The target is an antitoxin from Bacteroidales.

Target sequence: MDEQILKSLNDILKSVENIELFCSSRPKEFKTFCEDTCFRSAVQWEIAIIGEAMNRILKISPNIQITSARRIVNTRNYLIHGYDSLREDLIWAIVINHLPLLKSEVTKLIESSQEVR

Starting minibinder sequence: QFNVKEIAELLAKQLDPKFIGPIYQIFKNVKTKAEFERAAAETEEFVKDKSPEEQEVASNLIDILRYEFDNQ

The two are predicted to dock like this:
């Protein structure tokens, strides 16, 4: 596996784990996300990190087996272009619906790269 | 607790109430998982001729509601 891809996969895994940590100390509910500016900003920052790392992976391996890759890159582009908090539905849907699968897929790819041959 | 009214109110601050109101009406009396999945299907039918952006919002809303329903 390309060293840049492996590094980017580990960056994604760390950021997903950070979001899980942020969620562990509060109700995992849309209202909490909408009302807690600090929590929302922290999640948005980690999503942007994931999107940038995903973009680096896709430049090297466009066909990588990550189901939500393009959605996550598009969300990062939205956040970078200065859109307001009006897309709280988009960010929260990624957290609750897409991150669990992303974590599983990234973990499997990292584990596969570490198998002894 | 699964609170459709509260979620609809949060989204109505950002989105067109003429869009959110009908979706709230579809979900407001859901109590069972079977009722939830029927409401989700009705919502998909309601938005099938709306813009791609509106269809995305409905999909996100259904995902948010399903998560909160399943974790109540």
């Amino acid at each position: 596996m390309d060293e840049q891809i492996l590094k980017s996969l580990n960056d994604i895994l760390k950021s997903v784990e950070n979001i899980e940590l942020f969620c562990s100390s509060r109700p995992k509910e849309f209202k909490t996300f909408c009302e807690d500016t600090c929590f929302r900003s922290a999640v948005q920052w980690e999503i942007a990190i994931i999107g940038e790392a995903m973009n680096r992976i896709l430049k090297i391996s466009p066909n990588i087996q990550i189901t939500s890759a393009r959605r996550i890159v598009n969300t990062r582009n939205y956040l970078i272009h200065g859109y307001d908090s009006l897309r709280e539905d988009l960010i929260w849907a990624i957290v609750i619906n897409h991150l669990p699968l992303l974590k599983s897929e990234v973990t499997k790819l990292i584990e596969s790269s570490q198998e002894v041959r | 607790q699964f609170n459709v009214k509260e979620i609809a109110e949060l989204l109505a601050k950002q989105l067109d109430p003429k869009f959110i109101g009908p979706i709230y009406q579809i979900f407001k009396n859901v109590k069972t998982k079977a009722e939830f999945e029927r409401a989700a299907a009705e919502t998909e039918e309601f938005v099938k001729d709306k813009s791609p952006e509106e269809q995305e919002v409905a999909s996100n809303l259904i995902d948010i509601l399903r998560y909160e329903f399943d974790n109540q």

All structures and outcomes described here are computational predictions, untested by experiment.

## Mutant 1

Replacing Q1→S and L11→F in the starting binder is expected to enhance affinity greatly. Q1 has no stable partner, whereas S1 makes a backbone hydrogen bond to target E29. In helix 1, F11 keeps leucine's contact with target F30 and also reaches target D89, suggesting that the larger ring fills the space better. Either replacement could be responsible, and both carry forward in what is now the reference.

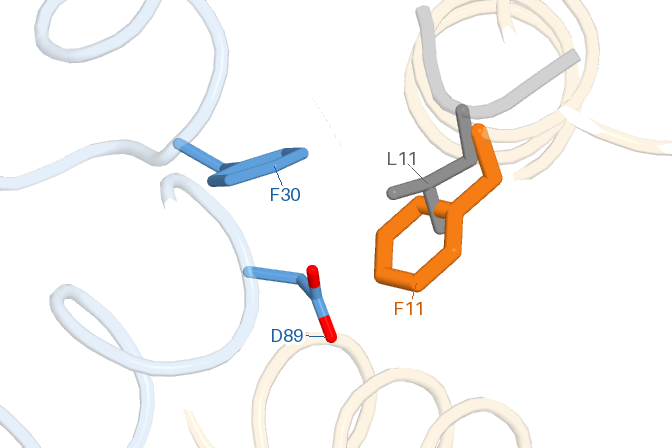
Binder L11→F beside target F30 and D89, with the old side chain gray, the new one orange and target residues blue. In every panel, a dashed line is a polar contact in that particular model; the discussion ignores those that don't recur across predictions.

## Mutant 2

L10→W with Y67→W is predicted to be strongly deleterious. Binder L10 lies against target F30, K31 and C34; tryptophan trades K31 for target E88. In helix 4, W67 retains tyrosine's contacts with target K28 and I96 and adds a hydrogen bond to the K28 backbone. The bulky rings may fit less well despite these new contacts. Neither is kept.

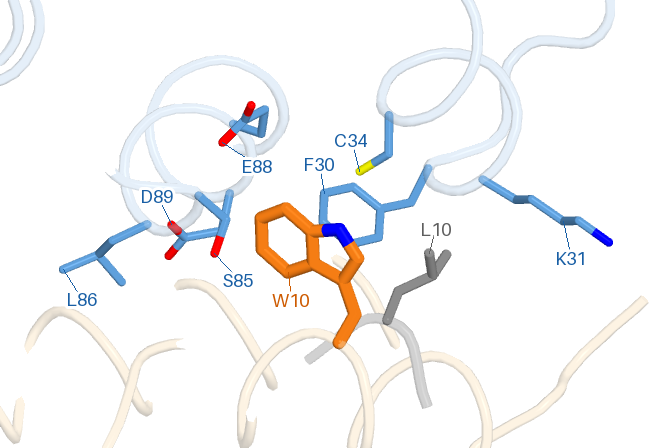
Binder L10→W among target F30, K31, C34 and E88.

## Mutant 3

A41→E and V57→A are expected to leave affinity about the same. Position 41, in helix 3, has no lasting target contact with either side chain. In helix 4, V57 grazes target D89, while alanine grazes both D89 and R87. Binder Q14 gains hydrogen bonds to the backbone of target L86 and E88 without evident benefit, so mutant 1 remains the reference.

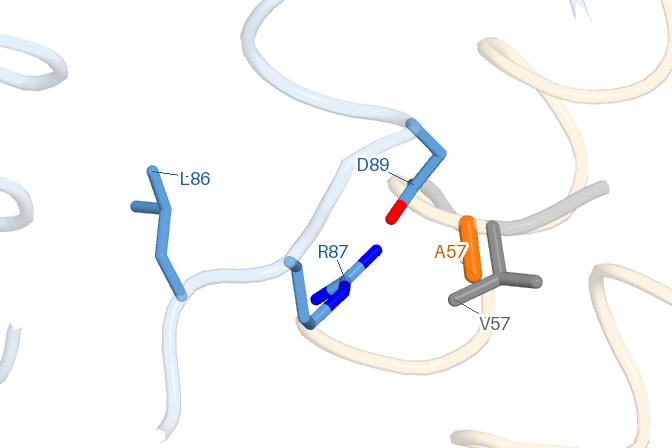
Binder V57→A near target L86, R87 and D89.

## Mutant 4

Together, L10→M and Y67→I are expected to reduce affinity sharply. No reliable binding arrangement emerges, so the new contacts are unknown. Flexible methionine may sit less snugly against target F30, or isoleucine may fail to span target K28 and I96 as tyrosine does.

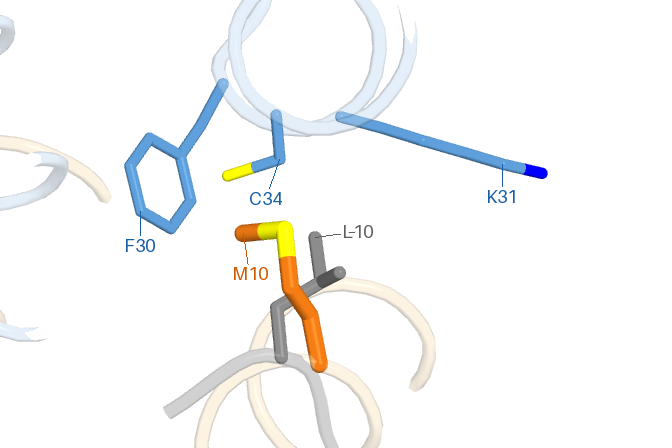
Binder L10→M, overlaid on the reference pose, with target F30, K31 and C34.

## Mutant 5

The pair E56→Y and N60→W is predicted to be highly deleterious. In the reference, helix 4 uses E56 for a salt bridge with target R87, while N60 hydrogen-bonds to target D89 and rests against A93. The mutant's placement is uncertain, but large aromatics plausibly disrupt this polar pairing.

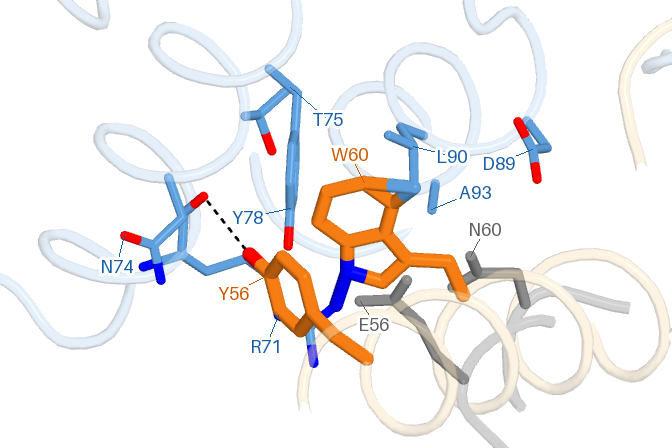
Binder N60→W and E56→Y, with target residues including Y78, D89, L90 and A93.

## Mutant 6

A large reduction in affinity is expected from L10→R and I64→L. Binder I64, in helix 4, nestles among target F30, D89, W92 and I96. Leucine branches differently and may fit poorly there, while arginine brings charge to a position beside target F30. Both explanations are tentative, as the mutant cannot be placed reliably.

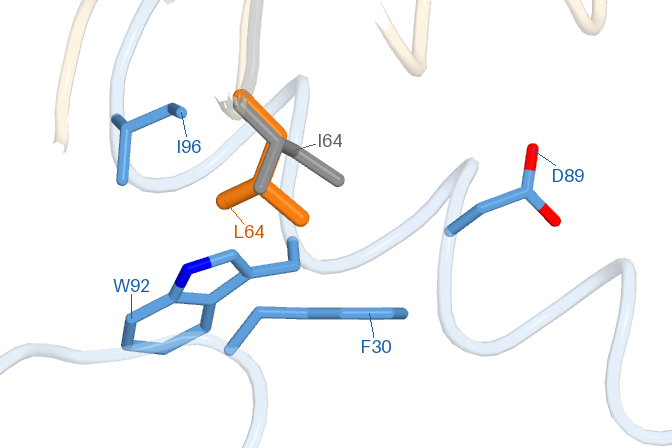
Binder I64→L, overlaid on the reference pose, with target F30, D89, W92 and I96.

## Mutant 7

S1→M combined with F11→Y is predicted to be deleterious. Methionine only brushes target E29, losing serine's backbone hydrogen bond. Tyrosine keeps the contacts with target F30 and D89, adds L86 and hydrogen-bonds to D89, while binder N60 loses its own bond to that aspartate. The hydroxyl may therefore compete with an existing interaction. Mutant 1 stays the reference.

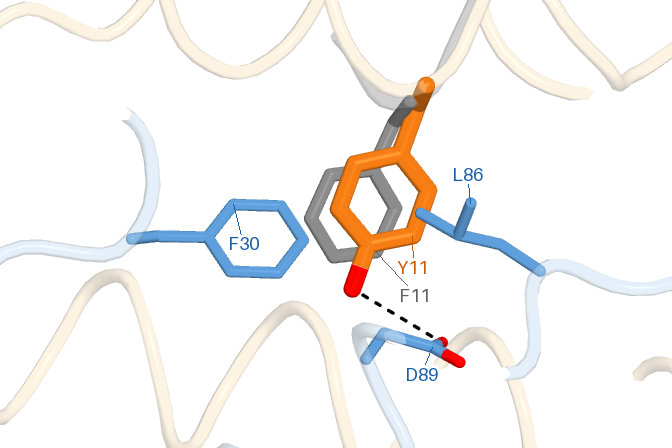
Binder F11→Y beside target F30, L86 and D89.

## Mutant 8

Introducing I7→W and F11→H is expected to reduce affinity substantially. In the reference, both helix 1 residues meet target F30, I7 only lightly. The modelled complex is unreliable, but tryptophan may crowd this spot, and histidine offers a smaller, more polar surface than phenylalanine.

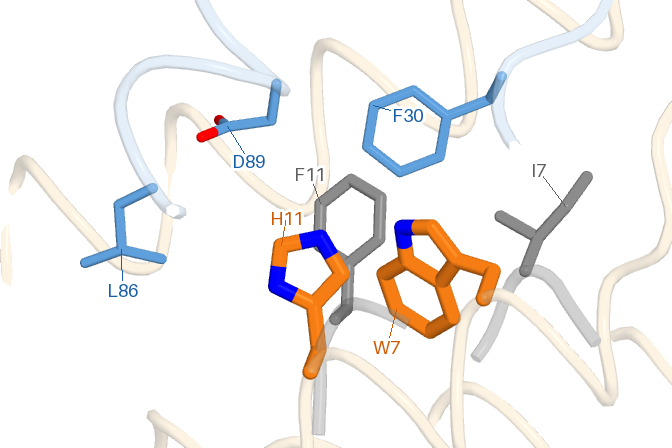
Binder F11→H and I7→W, overlaid on the reference pose, with target F30, L86 and D89.

## Mutant 9

For E56→P with N60→H, the prediction is strongly deleterious. Proline removes the charge that pairs with target R87 and may distort helix 4. Histidine may not reproduce asparagine's hydrogen bond to target D89. There is no dependable structure to distinguish these possibilities.

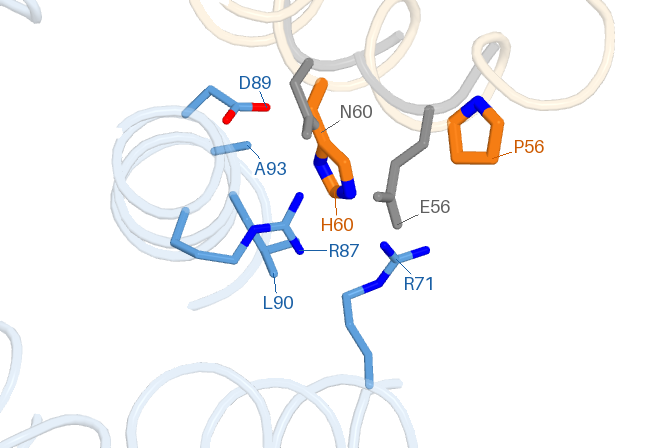
Binder N60→H and E56→P, overlaid on the reference pose, near target R87, D89 and A93.

## Mutant 10

E6→T and Y67→F are predicted to be roughly neutral. In helix 1, threonine still touches target K31 but loses glutamate's salt bridge to it. F67 lies against target K28 and I96, as tyrosine does. Unless the effects cancel, neither that salt bridge nor the tyrosine hydroxyl seems essential. The reference is unchanged.

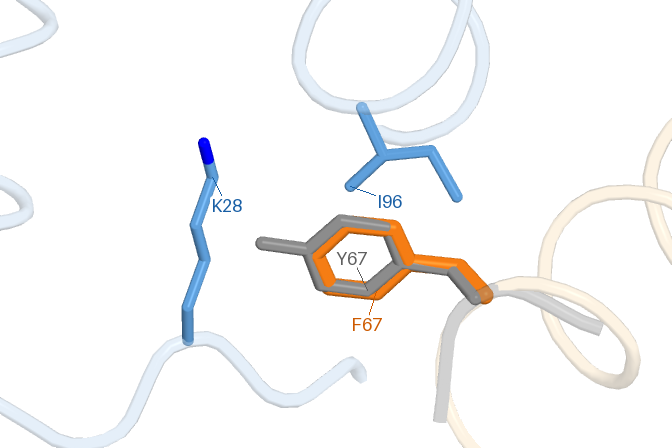
Binder Y67→F beside target K28 and I96.

## Mutant 11

Q14→F plus E68→K is expected to reduce affinity markedly. In the reference, Q14 of helix 1 touches target L86, while E68 of helix 4 meets target E29 and hydrogen-bonds to the F30 backbone. Lysine's side chain cannot accept such a bond, which may contribute, although the new contacts are unresolved.

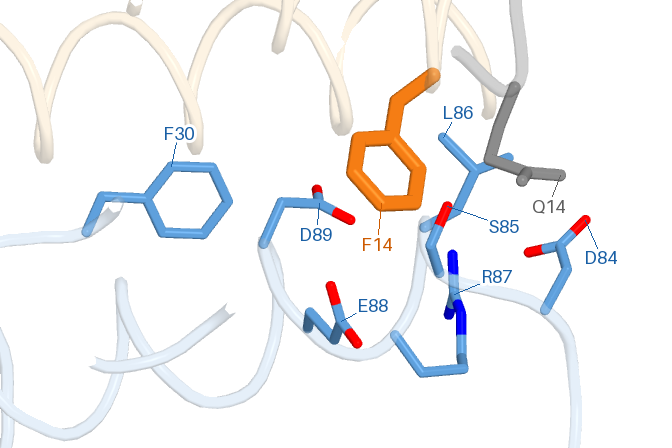
Binder Q14→F, overlaid on the reference pose, with target F30 and D84 through D89.

## Mutant 12

With I64→F and Y67→R, a strongly deleterious effect is predicted. Both original residues contact target I96. Phenylalanine may be too bulky at position 64, and arginine removes the ring at 67. The binder's position is too uncertain to confirm either idea.

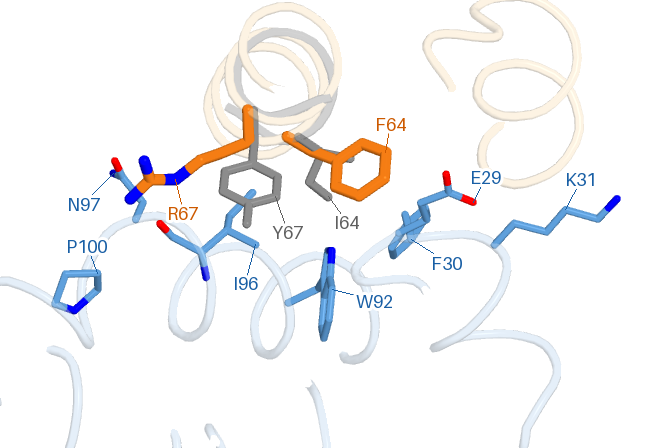
Binder I64→F and Y67→R, overlaid on the reference pose, near target F30, W92, I96 and N97.

## Mutant 13

The replacements Q14→S and I64→M are expected to reduce affinity greatly. No convincing complex is obtained. Serine may be too short to reach target L86, and methionine lacks the compact, branched shape that isoleucine presents to target F30 and W92.

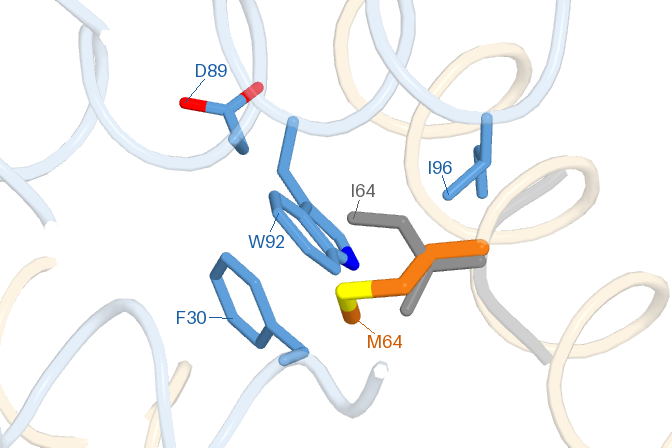
Binder I64→M, overlaid on the reference pose, with target F30, D89, W92 and I96.

## Mutant 14

Pairing N60→R with I64→V is predicted to be severely deleterious. Arginine could in principle pair with target D89, but may be too long for asparagine's place. Valine, a carbon smaller than isoleucine, may leave a gap beside target F30. The actual contacts cannot be assigned with confidence.

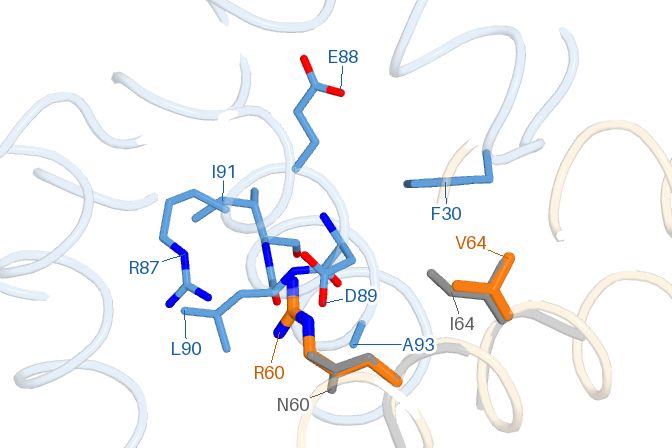
Binder N60→R and I64→V, overlaid on the reference pose, near target F30, D89 and A93.

## Mutant 15

Much lower affinity is expected when Q14→H accompanies I64→F. Histidine may disturb the contact with target L86, although the binding geometry is again uncertain. The result agrees with mutant 12 in suggesting that a ring fits poorly at binder position 64, but neither isolates that replacement.

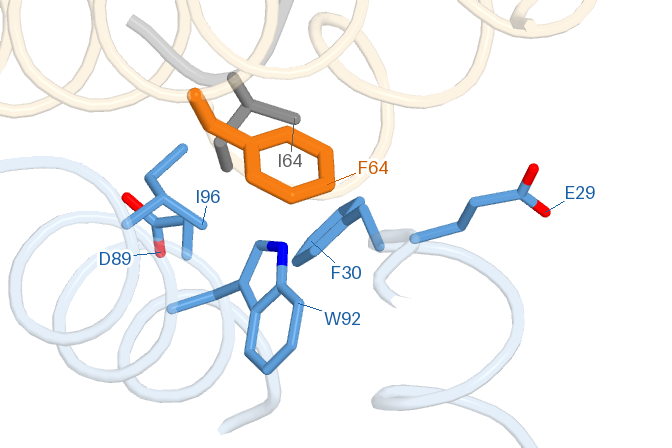
Binder I64→F, overlaid on the reference pose, near target F30, W92 and I96.

## Mutant 16

L10→V and Y67→Q are predicted to be highly deleterious. Valine may fall short of leucine's partners, target F30, K31 and C34, while glutamine offers no flat ring to target K28 and I96. Without a trustworthy pose, these remain inferences. Mutant 1 is still the reference.

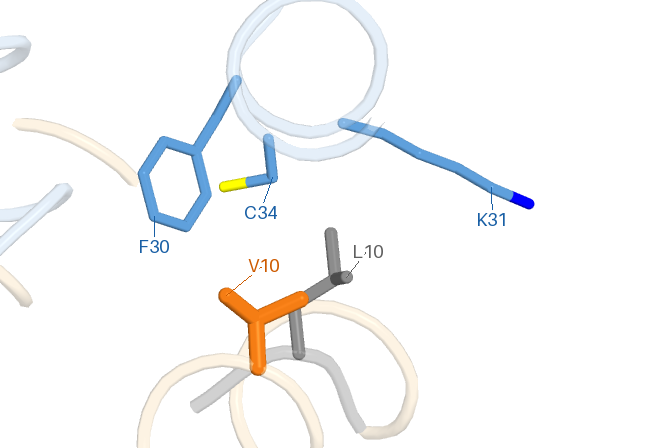
Binder L10→V with target F30, K31 and C34.

## Mutant 17

P22→E together with E53→F is expected to enhance affinity. Position 22, in helix 2, makes no persistent target contact before or after. In helix 4, E53 also lacks a partner, and phenylalanine only skims target R87. So light a contact does not readily explain the gain. Both replacements enter the new reference.

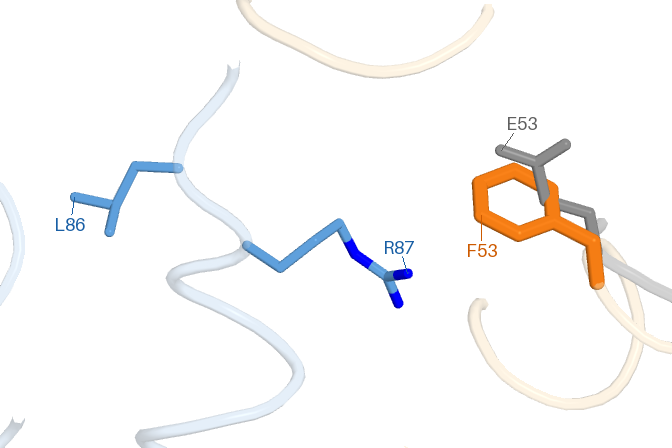
Binder E53→F near target L86 and R87.

## The resulting design

Mutant 17 ranks best overall. With Q1→S, L11→F, P22→E and E53→F, it is expected to have much higher affinity than the starting binder.

Final sequence: SFNVKEIAELFAKQLDPKFIGEIYQIFKNVKTKAEFERAAAETEEFVKDKSPFEQEVASNLIDILRYEFDNQ

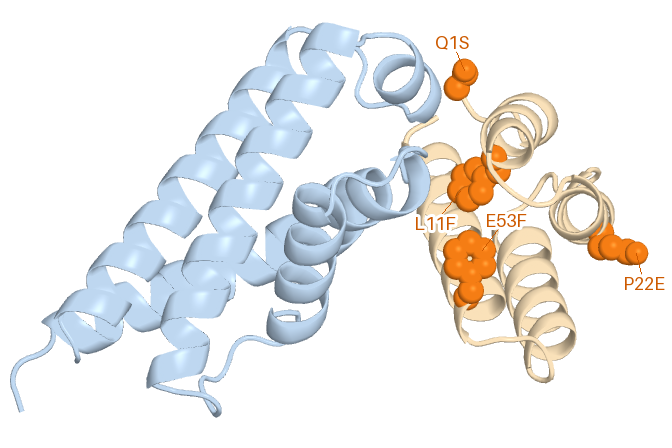
The final complex, with the target pale blue, the binder pale orange and side chains that differ from the start as orange spheres.

## What the target favors

The predictions favor hydrophobic packing around target F30, supplied by binder L10, F11 and I64, with I64 also meeting target W92 and I96. Tyrosine or phenylalanine suits binder position 67, against target K28 and I96. Around this center, the best design pairs binder E56 with target R87, rests Q14 against target L86, and hydrogen-bonds binder S1, N60, D63 and E68 to target E29, D89, N97 and the F30 backbone, respectively.

Binder positions 6, 41 and 57 appear to tolerate the replacements tried. The predictions disfavor reshaping L10 or I64, placing more polar rings at 11, enlarging N60, and removing the negative charge at 56 or 68. Because every replacement comes paired with another, these preferences are inferred. An added hydrogen bond does not by itself bring a predicted gain, and preserving the close fit appears to matter more.